Reshaping a minibinder against a Lachnospiraceae acylphosphatase

The target is an acylphosphatase from Lachnospiraceae: MNKKIRRRFCFKGHVQGVGFRYKTYYLAQKYNVTGWVQNEFDGSVTSEVQGDEVSVDLILQALFNDRYIRIDDMETKALPLEENERGFAMRN

The starting design is a minibinder of 66 residues: MTVRIRRAEMDSETAKREYRRLAEKGKLSLTVGVAFIQFSRDDPELYEYFKRRYEEARRRRRRRRR

In silico complex, binder last:
Amino acid sequence: MNKKIRRRFCFKGHVQGVGFRYKTYYLAQKYNVTGWVQNEFDGSVTSEVQGDEVSVDLILQALFNDRYIRIDDMETKALPLEENERGFAMRN
Amino acid sequence: MTVRIRRAEMDSETAKREYRRLAEKGKLSLTVGVAFIQFSRDDPELYEYFKRRYEEARRRRRRRRR
């Protein structure tokens, strides 16, 4: 069983208006990952993702491989786990 | 700590040096490895360099799990 992790992301590029949040939500359901994704006023997308390290990695690969999403800049930071978190939310 | 990877900074020697620097500092997660692979995909040599190292790291994590 892989270690459970939590990471914060900030993605920049052509990441809003291209289905990024919906795809992240879909992938989170598929890989049983919790957290949230949110459009930011400055055009970036931020997200916190918690789950199995390989599952988180597969979500990232799928986002990078999407036909319409173009990620040009990624920040990431390890976070403490949220013990009681359930589900994955698309925030505004 | 926060790690930032940018597509605009993916030239061969700078990218390899940054990759090694992050590894030495213990900041080279699978997540960071994915970004290096994806941002280097227009440079076949660099892409293969990061892809191979990522796959090795992923195998090491699987072998350590029980």

The site combines an exposed strand of the target, Ile71 to Lys77, a helix running through Glu53 to Asn65, and the sheet residues Arg7 and Phe9. It offers greasy side chains, such as Leu60, Phe64 and Met74, alongside acidic ones, such as Asp57, Asp72, Asp73 and Glu75. The binder pairs its first strand with the exposed strand, lays its second helix on the greasy surface, and meets the target helix with its third.

All structures and changes in binding described here come from computation, and none has been checked by experiment. Each trial mutates the parent sequence, meaning the best design so far.

Is the variant with R6Q and F39K predicted to bind more or less avidly than the starting design? Far less avidly. In the parent sequence, binder Arg6 forms a salt bridge with target Asp73, and binder Phe39 rests against target Phe64, Ile71, Asp72 and Asp73. The variant cannot be placed reliably on the target. Losing the charge pair could hurt, as could putting a charge into a greasy contact, and both mutations are dropped.

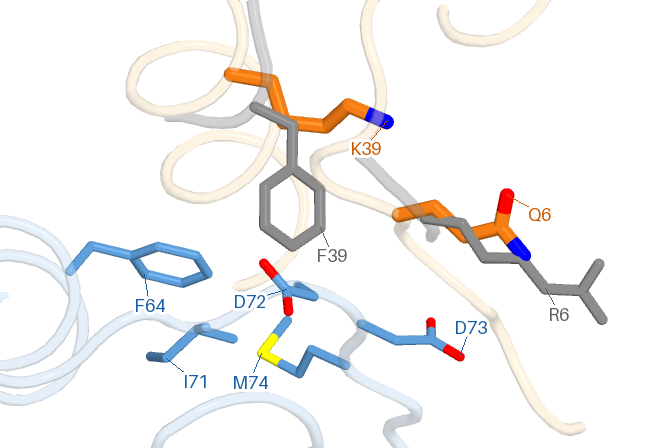
F39K and R6Q are shown near target Phe64 and Ile71 to Met74, with old side chains gray, new ones orange and target residues blue. Each close-up shows one of several predicted models, with close polar atoms joined by dashes; the discussion ignores those that don't recur across predictions.

Do T31D and V34L improve predicted binding? Yes, greatly. Binder Thr31 lies against target Arg7, Phe9 and Leu60, whereas Asp31 forms a salt bridge with that arginine, still touches Phe9 and hydrogen bonds to target Thr76. Binder Leu34 meets target Leu60, Gln61 and Phe64, as the smaller valine does. Charge pairing and fuller packing may both contribute, and the two mutations enter the parent sequence together.

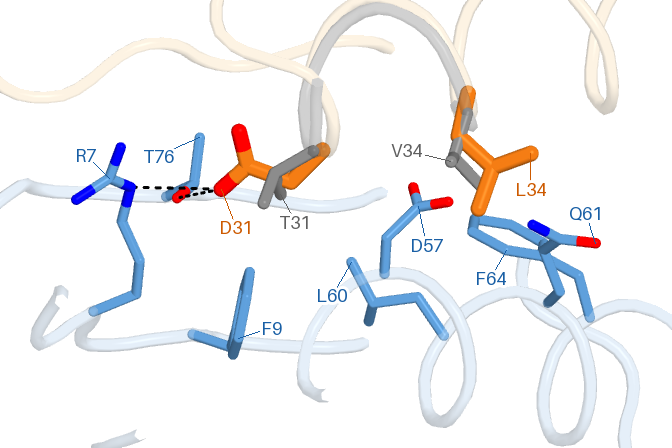
T31D and V34L appear with target Arg7, Phe9, Leu60, Gln61, Phe64 and Thr76.

Would the variant with I5H and S29I be expected to bind less well than the parent sequence? Yes, far less well. Binder Ile5 pairs its backbone with target Met74, while binder Ser29, in a loop, only grazes target Arg7. No dependable bound arrangement emerges for the variant. A polar histidine ring may unsettle the paired strand, though the loop mutation could share the blame.

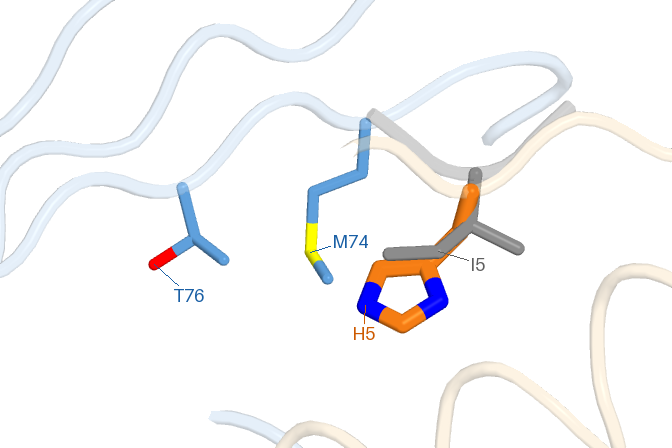
I5H is shown beside target Met74 and Thr76.

Is the variant with D31M and Y54K predicted to bind more strongly? No, it appears comparable, so neither mutation is kept. Binder Met31 gives up the aspartate's polar bonds and nestles among target Ile5, Arg7, Phe9, Val56, Asp57 and Leu60. In the binder's third helix, Lys54 replaces the tyrosine's hydrogen bonds to target Asp57 and Gln61 with a salt bridge to Asp57. These exchanges seem to balance overall.

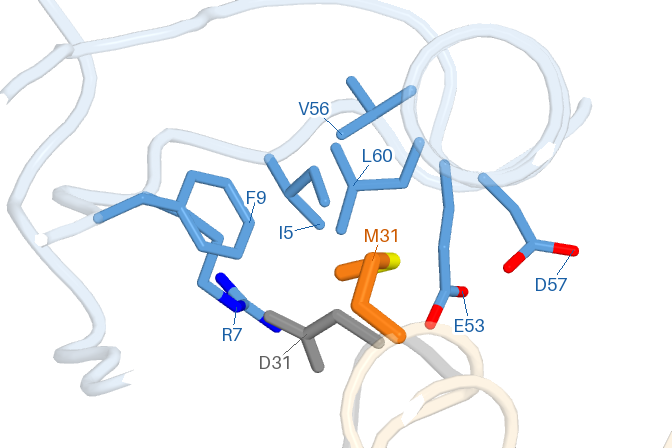
D31M is drawn among target Ile5, Arg7, Phe9, Val56, Asp57 and Leu60.

What verdict describes the predicted effect of F39L and R61Q on binding? Negligible. Binder Leu39 keeps contact with target Phe64 and Asp72 but no longer reaches Ile71 or Asp73. Binder Gln61 only brushes target Glu53, where the arginine makes a salt bridge. A smaller hydrophobic residue at 39 therefore seems tolerable, and the salt bridge dispensable. The parent sequence stays.

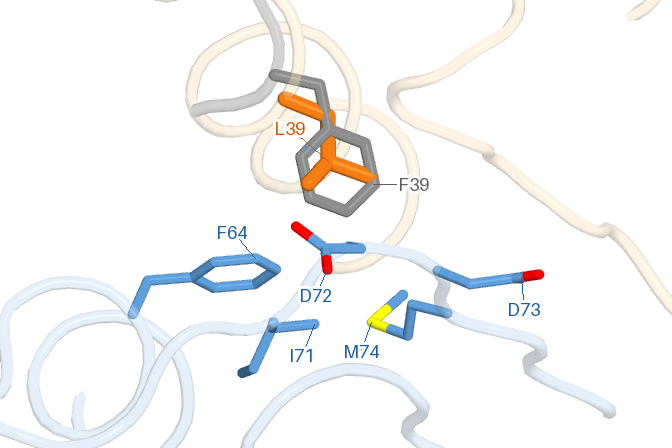
F39L is shown with target Phe64 and Ile71 to Met74.

Does F39N tend to improve or spoil modelled binding? It spoils it badly. Binder Asn39 hydrogen bonds to the backbone of target Met74 but abandons the ring's packing around target Phe64 and Ile71. Binder Ile5 and Arg7 also lose their hydrogen bonds to the target backbone at Met74 and Ile71, respectively. Read alongside the leucine and lysine variants, this lone mutation suggests that position 39 needs a hydrophobic side chain to seat the binder.

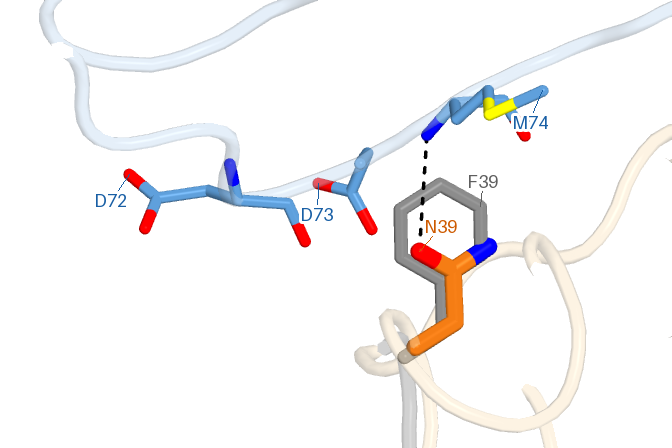
F39N appears near target Asp72, Asp73 and Met74, with the old binder laid onto the new pose.

Is the R4A variant computed to bind more or less avidly than the parent sequence? About equally avidly, and it is not kept. Binder Arg4 forms a salt bridge with target Glu75 but also sits near the positive target Lys12. Alanine removes both attraction and repulsion, and binder Arg6 picks up a salt bridge to Glu75, which may cushion the loss.

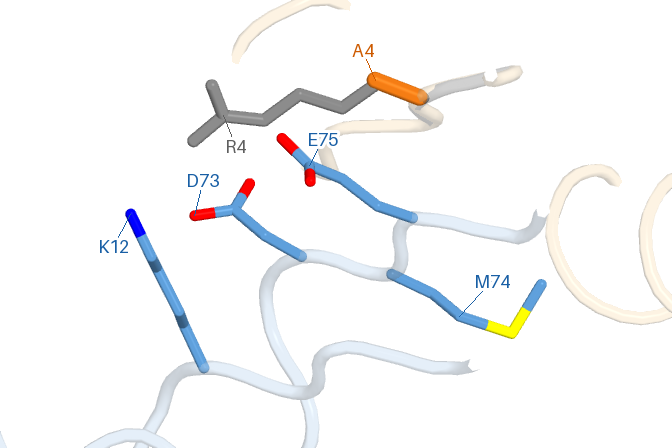
R4A is shown with target Lys12, Asp73, Met74 and Glu75.

Do D31M and Q38N improve computed binding? No, they are roughly neutral, and the parent sequence stands. Binder Met31 again trades polar bonds for packing, here against target Phe9, Val56, Asp57 and Leu60. Binder Asn38 touches target Phe64, as the glutamine does. Although methionine is never tested alone, its two trials suggest that position 31 can use either the target's charge or the greasy surface beside it.

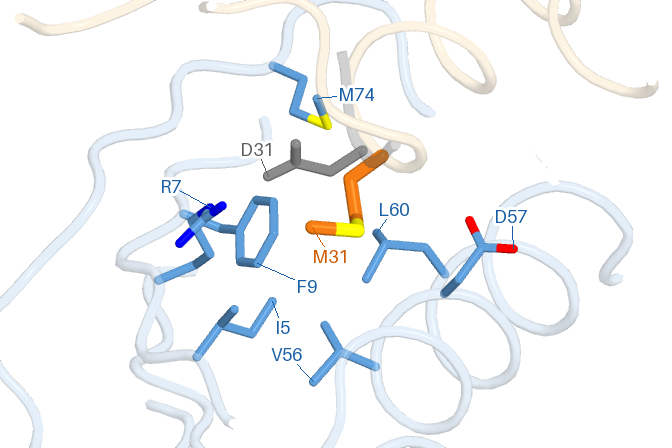
D31M is shown near target Arg7, Phe9, Val56, Asp57, Leu60 and Met74.

Would the variant with R4I and R65E be predicted to bind less well? No, about as well, and it is not carried forward. Binder Ile4 still leans on target Glu75, without the salt bridge or the like charge near target Lys12. Binder Glu65 settles against target Met1 and Asn2, a region the arginine scarcely reaches. As with alanine, the charge at position 4 looks optional.

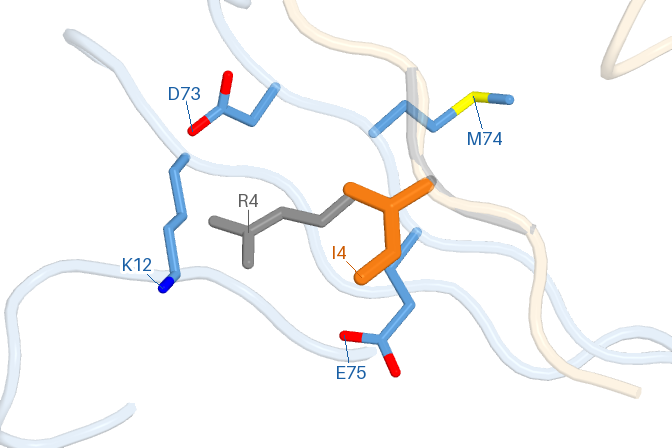
R4I is drawn beside target Lys12, Asp73, Met74 and Glu75.

Is the variant with L34T and Q38P predicted to bind more strongly? No, it appears to bind far more weakly. Binder Leu34 and Gln38 both lie against target Phe64, and the leucine also covers target Leu60 and Gln61. The variant's position on the target is too uncertain to yield contacts. Threonine offers less greasy surface, and proline lacks the backbone hydrogen that a helix uses, so either could undermine the binder's second helix.

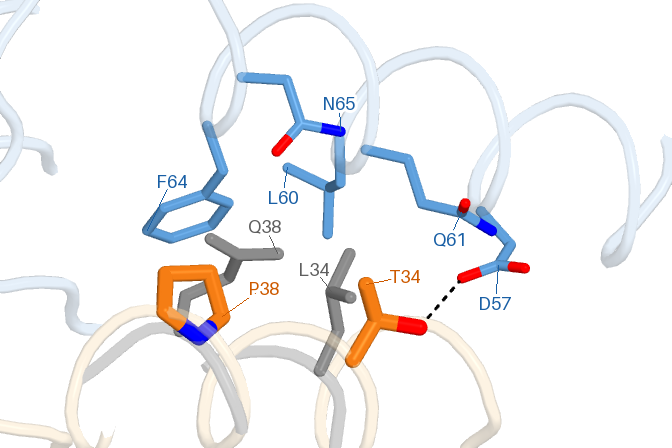
L34T and Q38P appear with target Asp57, Leu60, Gln61, Phe64 and Asn65.

What is the modelled consequence of V32L and R58M for binding? Decline. Binder Leu32 makes firmer contact with target Thr76 than the valine does, but binder Asp31 stops packing against that threonine. Binder Met58 loses the arginine's salt bridge to target Asp57 and hardly reaches the target helix. The lost charge pair is a plausible cause, as is crowding beside binder Asp31.

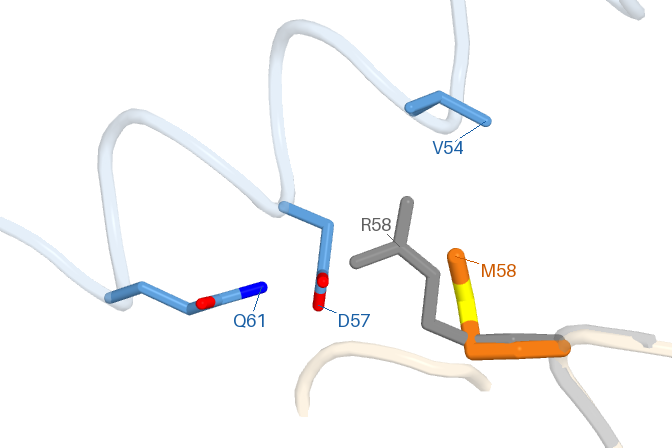
R58M is shown with target Val54, Asp57 and Gln61.

Are R4Y and I5H expected to improve or spoil binding? To spoil it severely. In the parent sequence, binder Arg4 pairs with target Glu75 and binder Ile5 bonds to the backbone of target Met74, but the variant finds no convincing placement. Position 4 tolerates alanine and isoleucine, while both variants with His5 fare very poorly. Suspicion thus falls on the histidine, although no trial isolates it.

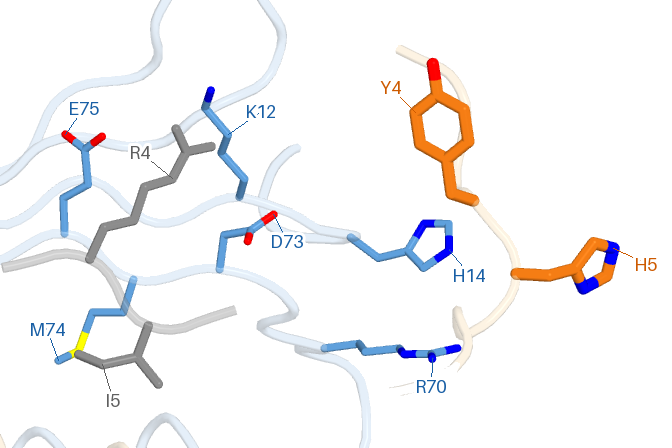
R4Y and I5H are shown near target Lys12, Asp73, Met74 and Glu75, with the variant laid onto the earlier design's pose.

Is the variant with V3I and R61V predicted to bind more or less avidly than the parent sequence? More avidly, and it becomes the new parent sequence. Binder Ile3 keeps the backbone hydrogen bond to target Thr76. Binder Val61 still touches target Glu53 but gives up the salt bridge. These contacts do not explain the gain, and neither mutation can be credited alone.

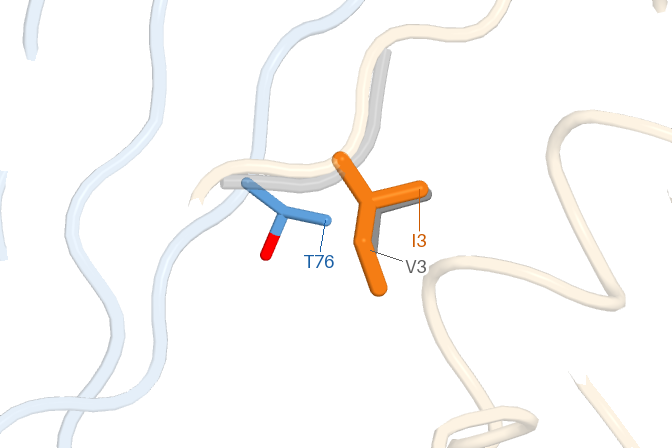
V3I is drawn next to target Thr76.

Does R65A improve predicted binding? No, it is roughly neutral and is left out. Binder Arg65 has no lasting contact with the target in this parent sequence, while Ala65 touches target Asn2. Together with the earlier glutamate variant, this suggests that the side chain at this end of the third helix matters little.

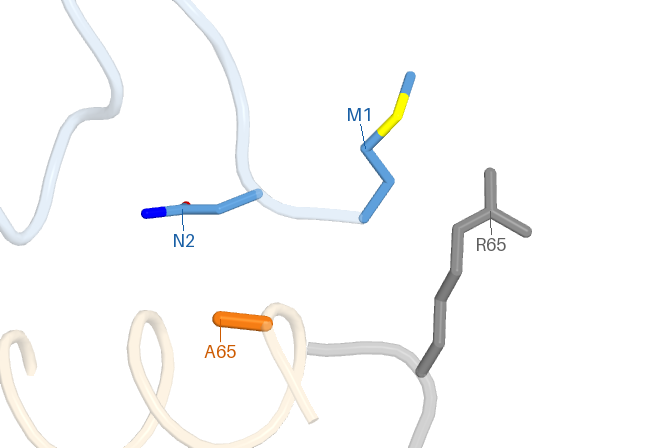
R65A appears with target Met1 and Asn2, with the old binder laid onto the new pose.

Would the variant with I3Y and R6E be expected to bind less well? Yes, far less well. Binder Tyr3 retains the backbone bond to target Thr76. Binder Glu6, however, puts a negative charge beside target Asp73, where the arginine forms a salt bridge. Turning attraction into repulsion along this acidic strand is a likely cost, though the bulky tyrosine may also contribute.

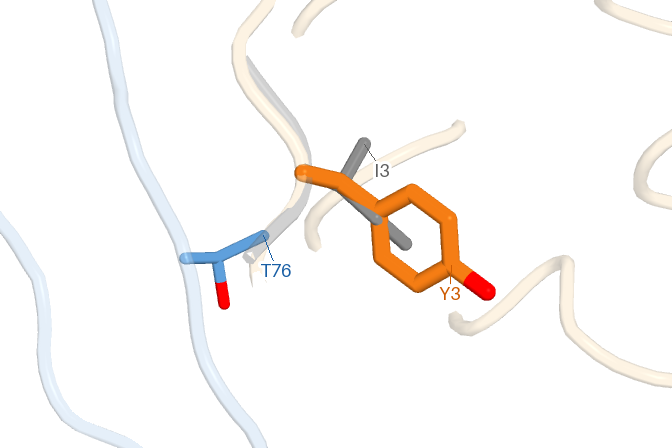
I3Y is shown beside target Thr76.

Is the I3K variant predicted to bind more strongly? No, it appears to bind more weakly. Binder Lys3 makes the same backbone hydrogen bond to target Thr76 as the isoleucine, so the contacts leave the decline unexplained. Valine and isoleucine branch close to the backbone and favor strands, and they may hold this segment in shape better than a flexible, charged lysine.

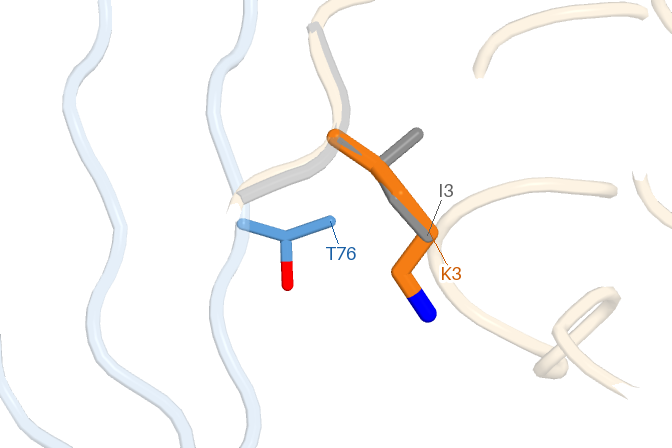
I3K is drawn with target Thr76.

Which verdict sums up the computed effect of I37A on binding? Improvement, so the mutation is kept. Neither isoleucine nor alanine at binder position 37 stays in touch with the target. Yet binder Gln38 gains a hydrogen bond to target Asn65, and binder Phe39 extends its packing to target Met74. The small, helix-favoring alanine may let its neighbors in the second helix settle more closely.

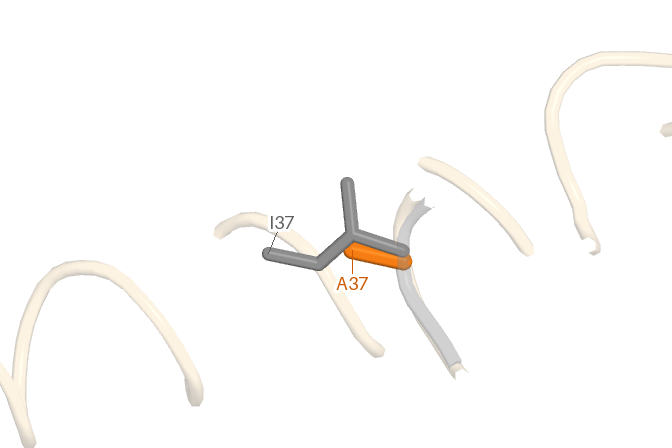
I37A is shown with no target residue close enough to be drawn.

The best design overall carries V3I, T31D, V34L, I37A and R61V. It has a confidently modelled interface and is predicted to bind far better than the starting design.

Its sequence is: MTIRIRRAEMDSETAKREYRRLAEKGKLSLDVGLAFAQFSRDDPELYEYFKRRYEEARRRVRRRRR

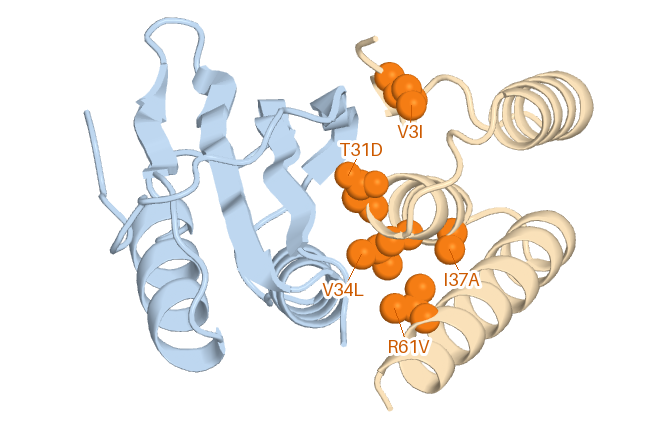
The whole final complex is shown with the target pale blue, the binder pale orange and the side chains that differ from the start as orange spheres.

Against this target, the predictions favor a binder strand whose backbone at positions 3, 5 and the adjoining 7 pairs with target Thr76, Met74 and Asp72. Isoleucine suits binder positions 3 and 5, and arginines at 6 and 7 complement the acidic target strand. Position 4 is more forgiving.

On the binder's second helix, they favor leucine at 34 and a hydrophobic residue at 39, phenylalanine or perhaps leucine, both against target Phe64. Position 31 can be an aspartate facing target Arg7 and Thr76, or apparently a methionine on the nearby greasy surface. Alanine suits 37, beside a Gln38 that reaches target Asn65. On the third helix, the best design keeps Tyr54 and Arg58 facing target Asp57, while positions 61 and 65 need no positive charge.

The predictions disfavor asparagine at binder position 39 and lysine at 3, each tested alone. With less certainty, because they come paired with other mutations, they also argue against lysine at 39, histidine at 5, an acid at 6, threonine at 34, proline at 38 and losing the charge at 58.